Side-chain edits in a minibinder for a Nocardia S1 motif protein

The starting design is an 81-residue minibinder that lays its first strand alongside a strand of its target and rests its second helix against the neighboring surface. The target is an S1 motif domain-containing protein from Nocardia, possibly just one domain of it.

Target sequence: MSRTIRIPAAELADHVGESVVGYGTLTQAGVVQPGGDLVVAVFGVETNRREKSFTPGQLVELEVTE

Starting binder sequence: SYTIIMNALLGLTIVITVNDDATIASMRVNARSPRERRVVRRQRRRLKRELKAARGSRRRQHGVLISVANDMADEIVRLRQ

Folding the sequences together gives this model.
Amino acid sequence: MSRTIRIPAAELADHVGESVVGYGTLTQAGVVQPGGDLVVAVFGVETNRREKSFTPGQLVELEVTE
Amino acid sequence: SYTIIMNALLGLTIVITVNDDATIASMRVNARSPRERRVVRRQRRRLKRELKAARGSRRRQHGVLISVANDMADEIVRLRQ
């Protein structure tokens, strides 16, 4: 049974290597400041690599592993 | 000025600061080998070139910065594996 927690996207950089519901494994995460106020994230690797940006307050769901 | 702070797999951190005139203020990378440092040098040259081409559009400058940071992180993580 998997569990999820909701966190602000601004915290994604602390969770590289974890899975985000709907996006997959987080492989890179960064923040552009100021003026850009964006969280940039990369999910997956190689042919499944996907880049996505979020606003810092946008909630995302992390899959929790014990 | 504006800064990207990026974390990637295997303990990689990249911090790049760009001046308002689209020049590089600093680029800090926890590179661990000569091969990784060569990646940083190549991507710094690319960043300089592409920021110059993106003068007049802060949006485009941010896009260039993000793209360079993403590519640099991807290359270095591959070297660490």

All structures and outcomes here come from computation, with nothing measured in an assay.

Binder residues Thr3, Ile5, Asn7 and Leu9 form backbone hydrogen bonds with target Gln33, Val31, Ala29 and Thr27, respectively. Binder Ile4, His62 and Ile66 gather around target Val32, while binder Ala8, Asn70 and Ala73 meet target Gln28. Each variant is made from, and compared with, the best design so far, called the working design.

The p.Ile4Arg variant is predicted to bind far more weakly than the starting design. Binder Ile4 rests against target Val32, but with arginine the complex cannot be modelled reliably. A long, charged side chain probably suits this nonpolar spot poorly, and the edit is dropped.

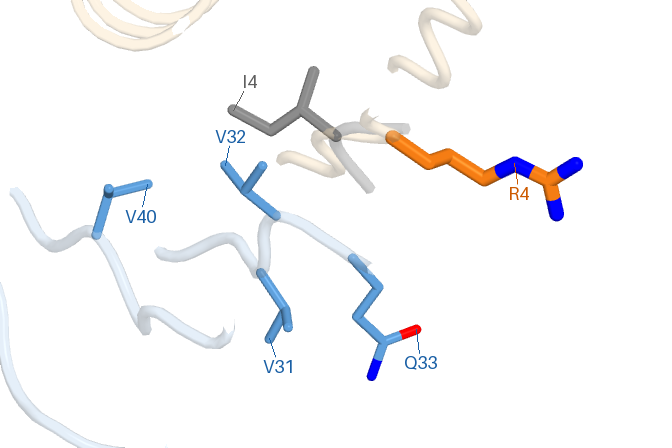
The p.Ile4Arg edit overlaid on the earlier pose, with the old side chain gray, the new one orange, and target Val31, Val32, Gln33 and Val40 blue. In every panel, a dashed line is a polar contact in that particular model; the discussion ignores those that don't recur across predictions.

With p.Ala8Leu, the complex is expected to form much less readily. The methyl group of binder Ala8 touches target Gln28, whereas the leucine variant has no dependable placement on the target. Leucine may need more room than the paired strands allow. Alanine stays.

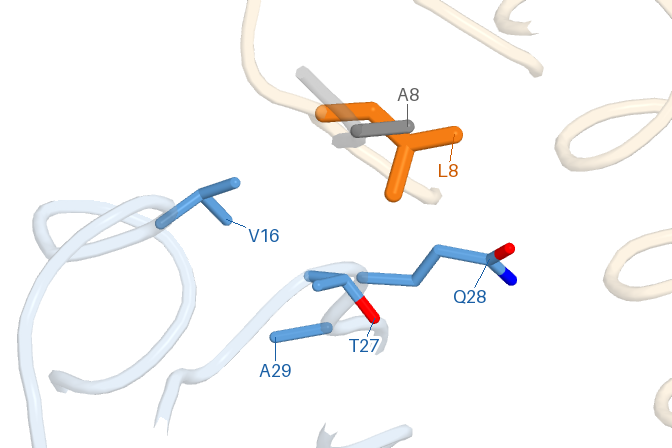
The p.Ala8Leu edit overlaid on the earlier pose, beside target Val16, Thr27, Gln28 and Ala29.

The p.Ala8Ile variant engages the target far less strongly in the prediction. Again the alanine contact with target Gln28 gives way to an uncertain arrangement. Isoleucine matches leucine in size but branches differently, so their shared result points to bulk as the problem. The edit is set aside.

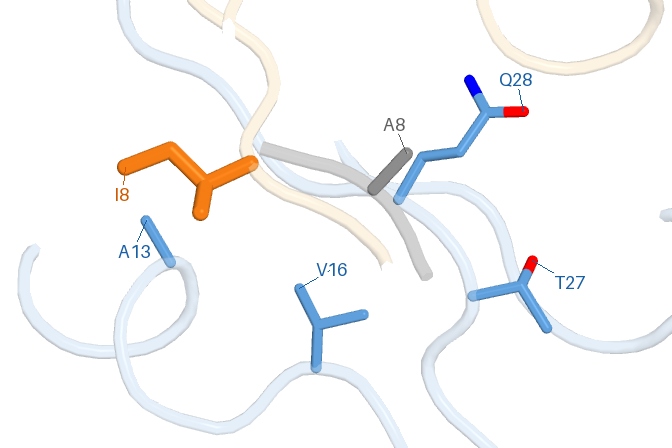
The p.Ala8Ile edit overlaid on the earlier pose, near target Ala13, Val16, Thr27 and Gln28.

Where p.Ile4Leu is made, predicted affinity climbs. Binder Leu4 lies against target Val32 just as isoleucine does, keeping the site hydrophobic while moving the branch point away from the backbone. The contacts themselves do not explain the gain. This variant becomes the working design.

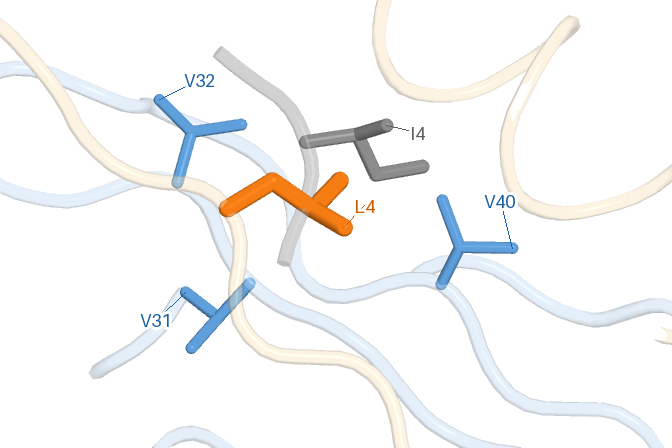
The p.Ile4Leu edit with target Val31, Val32 and Val40.

Placed in the working design, p.Ile5Arg shifts computed binding favorably. Both residues make the same backbone hydrogen bond with target Val31, and arginine adds no new contact. Neighboring side chains on a strand point to opposite faces, so position 5 may lie in a more water-exposed setting than position 4 and prefer a polar group. Arg5 is carried forward with Leu4.

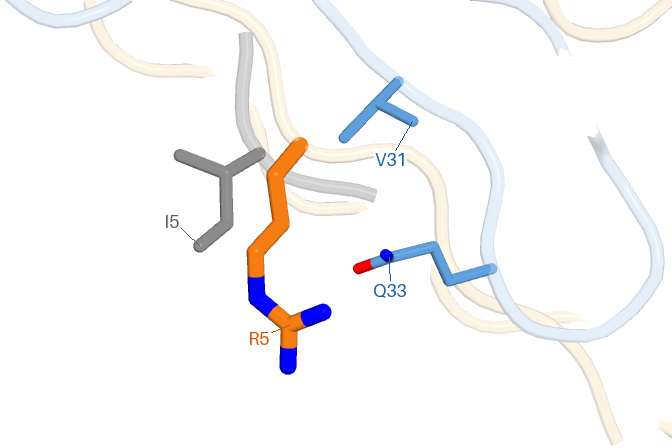
The p.Ile5Arg edit with target Val31 and Gln33.

The p.Leu4Phe variant is expected to show weaker binding than the working design. Where leucine touches target Val32, the aromatic ring also reaches Gly30 and Val31, but binder Ile66 loses its own contact with Val32. The ring may gain its reach by crowding out a useful neighbor, so Leu4 remains.

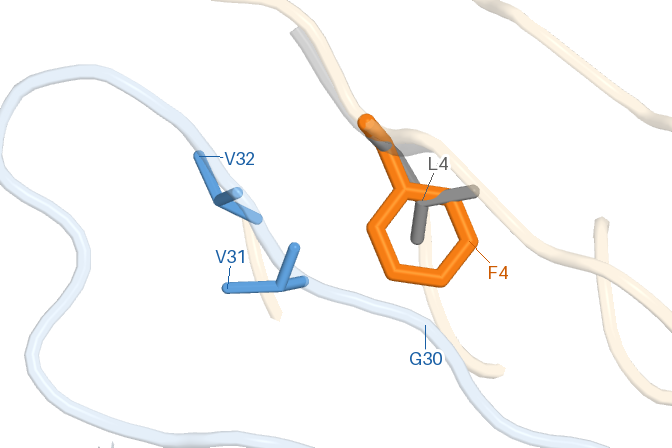
The p.Leu4Phe edit beside target Gly30, Val31 and Val32.

With p.Ala8Val, the modelled complex forms less readily. Valine still touches target Gln28, and binder Leu4 picks up target Gly30, but binder Ala73 parts from Gln28. The penalty is milder than those of leucine and isoleucine in the starting design, which fits a site where cost grows with size. Ala8 is retained.

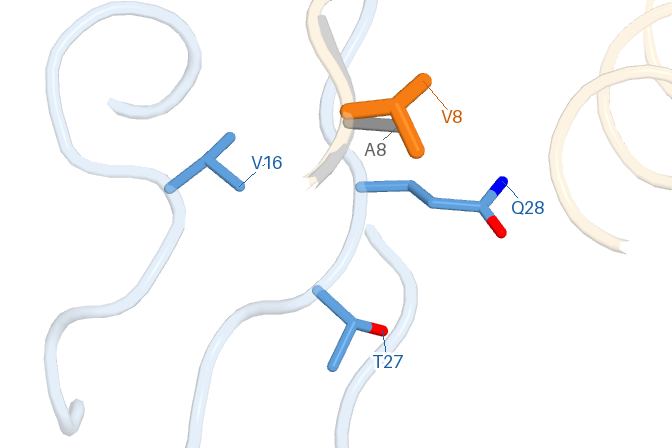
The p.Ala8Val edit beside target Val16, Thr27 and Gln28.

The p.Leu4Asn variant is predicted to engage the target far less strongly. Leucine covers target Val32, while asparagine leaves the binder without a trustworthy docked position. The two side chains are similar in size, so polarity is the likely cause: an amide gives up favorable bonds to water when buried against valine. The edit is discarded.

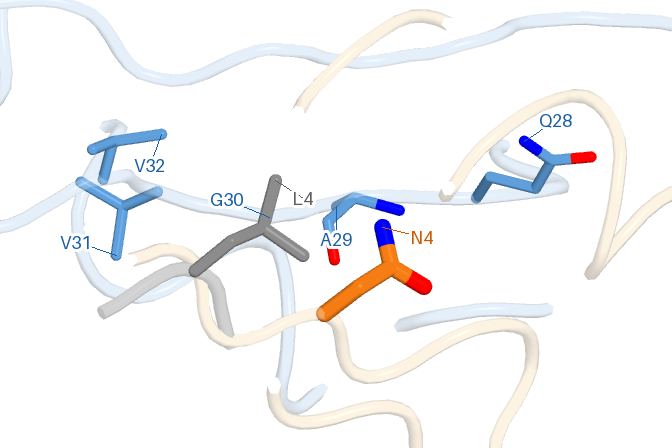
The p.Leu4Asn edit overlaid on the earlier pose, along target Gln28 through Val32.

Where p.Asn70Ser is made, computed affinity rises. In the working design, Asn70 on the binder's second helix hydrogen bonds to target Gln28. Serine keeps that link and adds a backbone hydrogen bond with Gln28 and a hydrogen bond to target Arg49. Binder Asp74 now bonds to Gln28 as well, and binder Leu4 reaches target Val31, although binder Ala8 eases away from Gln28. The shorter polar side chain plausibly lets the helix settle into a better hydrogen-bond network. Ser70 joins Leu4 and Arg5 in the working design.

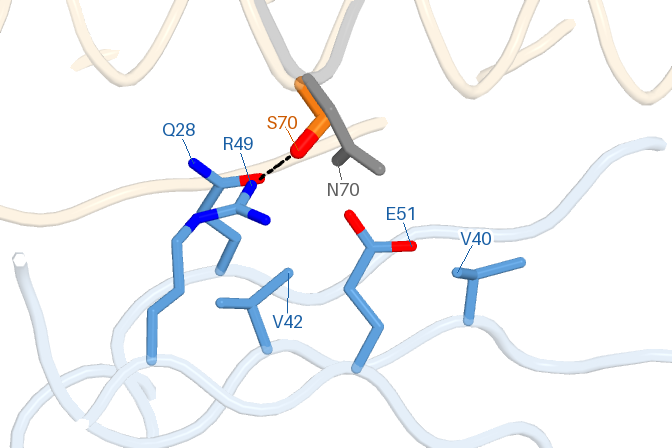
The p.Asn70Ser edit among target Gln28, Val40, Val42, Arg49 and Glu51.

Introducing p.Ser70Asp shifts predicted binding sharply for the worse. Aspartate still hydrogen bonds to target Gln28, but loses the backbone bond to it and the link to target Arg49, and brings a negative charge close to target Glu51. Binder Ala73 and Asp74 also let go of Gln28. Charge repulsion probably unsettles this region, and new contacts from binder Met6 and Ala8 do not make up for it. Ser70 stays.

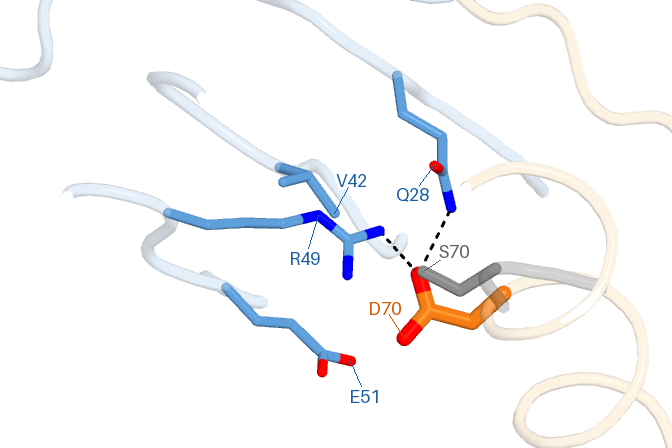
The p.Ser70Asp edit among target Gln28, Val42, Arg49 and Glu51.

The p.Asn7Asp variant is expected to bind about on par with the working design. Binder Asn7 hydrogen bonds to the backbone of target Ala13. Aspartate, which lacks the amide donor, loses that bond but keeps the backbone pairing with target Ala29. The Ala13 bond therefore seems dispensable. With nothing gained, Asn7 remains.

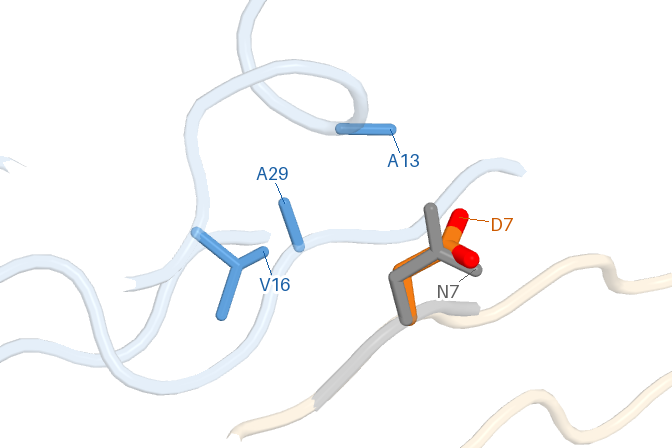
The p.Asn7Asp edit with target Ala13, Val16 and Ala29.

With p.Asn7Gln, the complex is predicted to form about as readily. The longer amide leans on target Ala13 instead of hydrogen bonding to it, and the backbone bond with target Ala29 persists. This again suggests that the main chain does most of the work here. The working design is unchanged.

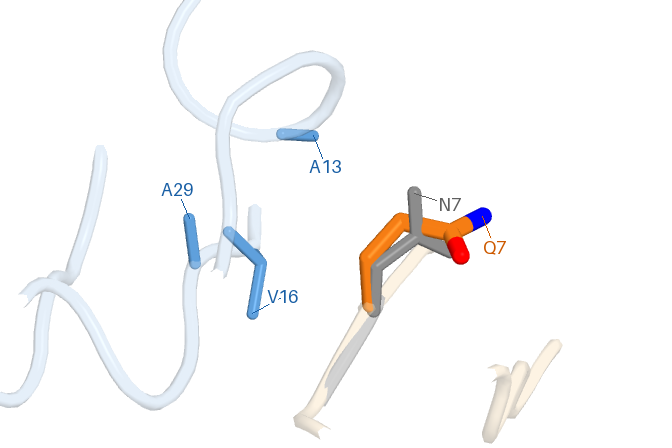
The p.Asn7Gln edit with target Ala13, Val16 and Ala29.

The p.Arg5Lys variant, as modelled, engages the target about as strongly as the working design. Lysine preserves the positive charge and the backbone hydrogen bond to target Val31, so arginine's particular head group appears unnecessary. Arg5 is kept, since lysine offers no advantage.

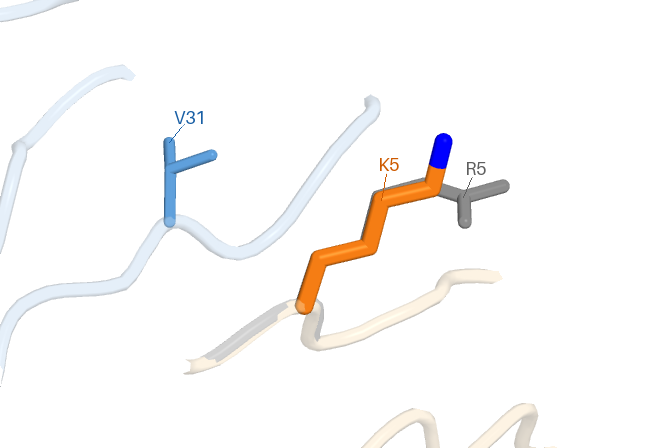
The p.Arg5Lys edit beside target Val31.

Where p.Ala73Val is made, predicted affinity falls. Valine touches target Gln28 as alanine does, but binder Ser70 loses its backbone hydrogen bond with Gln28, and binder Asp74 loses its bond to the same residue. Binder Met6, Asn7 and Ala8 gain contacts without offsetting this. The branched side chain may hold the helix away from its preferred seat, and Ala73 stays.

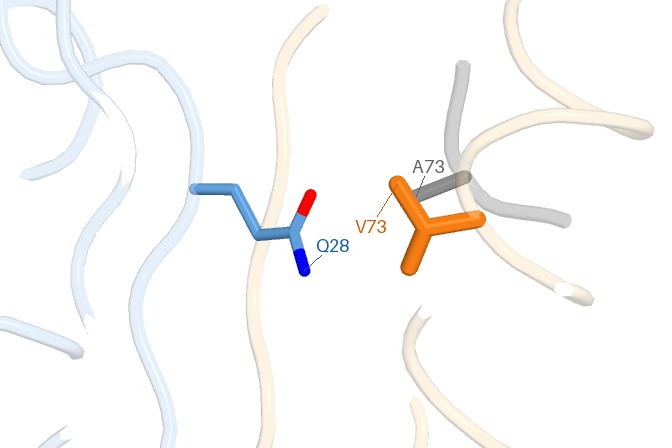
The p.Ala73Val edit beside target Gln28.

Placed in the working design, p.Leu9Pro causes a large unfavorable shift in computed binding. Proline still touches target Val16 and Thr27, but its ring leaves no backbone amide hydrogen, and the main-chain bond to Thr27 disappears. Binder Leu4 also loses target Val31, and binder Ala73 loses target Gln28. Disrupted strand pairing is the likely cause, and Leu9 is retained.

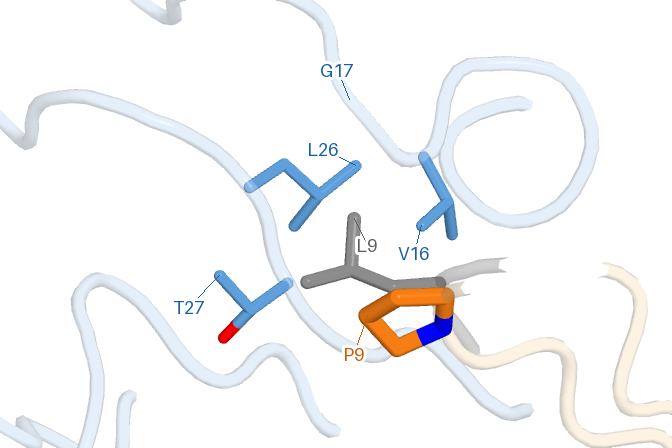
The p.Leu9Pro edit among target Val16, Gly17, Leu26 and Thr27.

The p.Arg5Ser variant is predicted to bind roughly as well as the working design. The backbone bond to target Val31 survives, though binder Leu4 no longer touches that residue. Because small, neutral serine suffices, the earlier gain over isoleucine probably reflects polarity or the removal of a branched hydrophobic group more than positive charge. Arg5 remains.

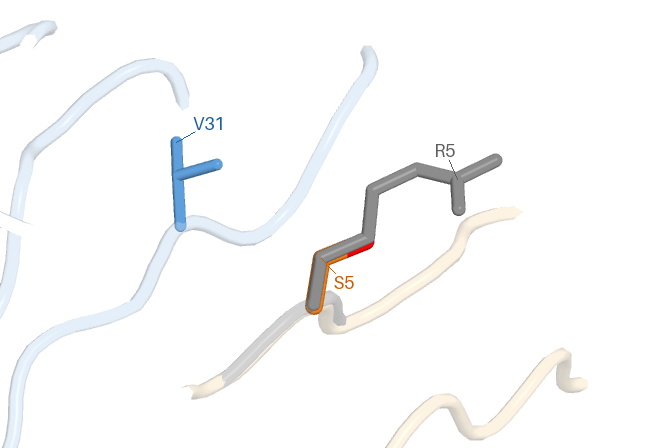
The p.Arg5Ser edit beside target Val31.

With p.Ala8Gly, the modelled complex forms about as readily. By this stage binder Ala8 only grazes target Val16, Thr27 and Gln28, and glycine does the same. Nearby contacts reshuffle: among other changes, binder Asp71 gains a salt bridge with target Arg49, while binder Asp74 loses its bond to target Gln28. Removing bulk here seems tolerable, but brings no benefit, so Ala8 stays.

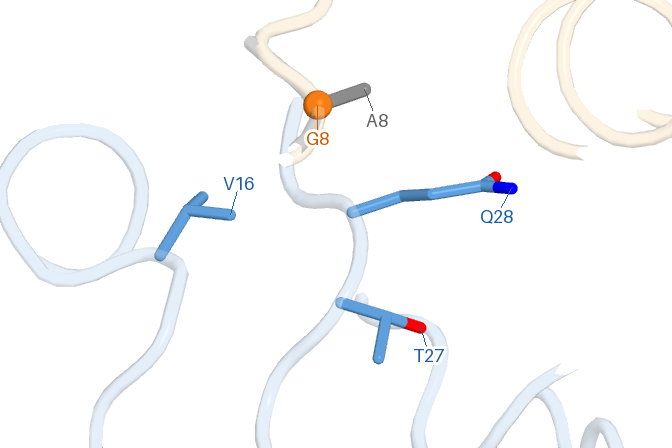
The p.Ala8Gly edit with target Val16, Thr27 and Gln28.

The p.Leu4Ile variant, which restores the starting residue, is expected to engage the target about as strongly as the working design. Isoleucine keeps the contact with target Val32 and gives up Val31. Leucine's earlier advantage is not evident with binder Arg5 and Ser70 present, so it may depend on context; the contacts do not say why. Leu4 is kept.

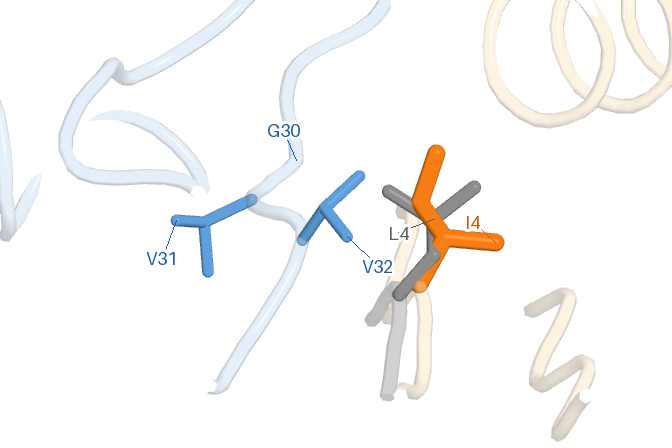
The p.Leu4Ile edit with target Gly30, Val31 and Val32.

The best design overall carries p.Ile4Leu, p.Ile5Arg and p.Asn70Ser. Its predicted binding is far better than that of the starting design, and its interface is modelled with confidence. Alongside the original strand pairing, binder Tyr2 touches target Val32, and binder Asp74 and Arg78 form salt bridges with target Arg49 and Glu46, respectively.

Final binder sequence: SYTLRMNALLGLTIVITVNDDATIASMRVNARSPRERRVVRRQRRRLKRELKAARGSRRRQHGVLISVASDMADEIVRLRQ

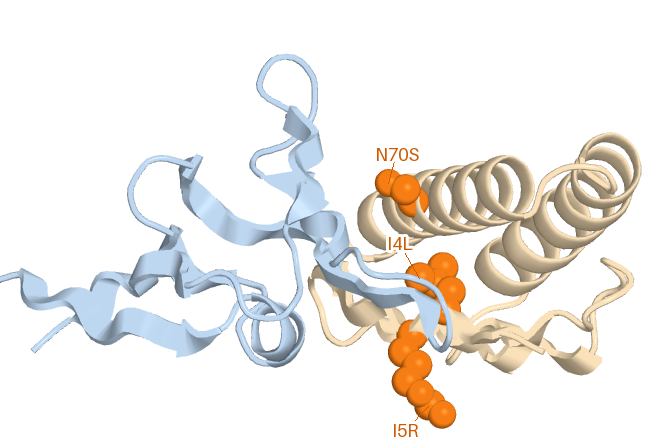
The whole final complex, with the target pale blue, the binder pale orange, and the side chains that differ from the start as orange spheres.

For this target, the predictions favor a binder strand with intact backbone pairing through positions 3, 5, 7 and 9, and they strongly disfavor proline at position 9. Some side chains along that strand have latitude: arginine, lysine and serine serve about equally at position 5, where isoleucine does worse than arginine, and asparagine, aspartate and glutamine all serve at position 7. Against target Val32, they favor leucine or isoleucine at binder position 4, with binder His62 and Ile66 sharing that contact. Phenylalanine at position 4 is worse, and arginine or asparagine far worse.

Around target Gln28, the predictions favor small binder residues: alanine or glycine at position 8, alanine at 73, and serine at 70, where it can hydrogen bond to both target Gln28 and Arg49. The things to avoid here are added bulk at positions 8 and 73, and a negative charge at position 70 next to target Glu51.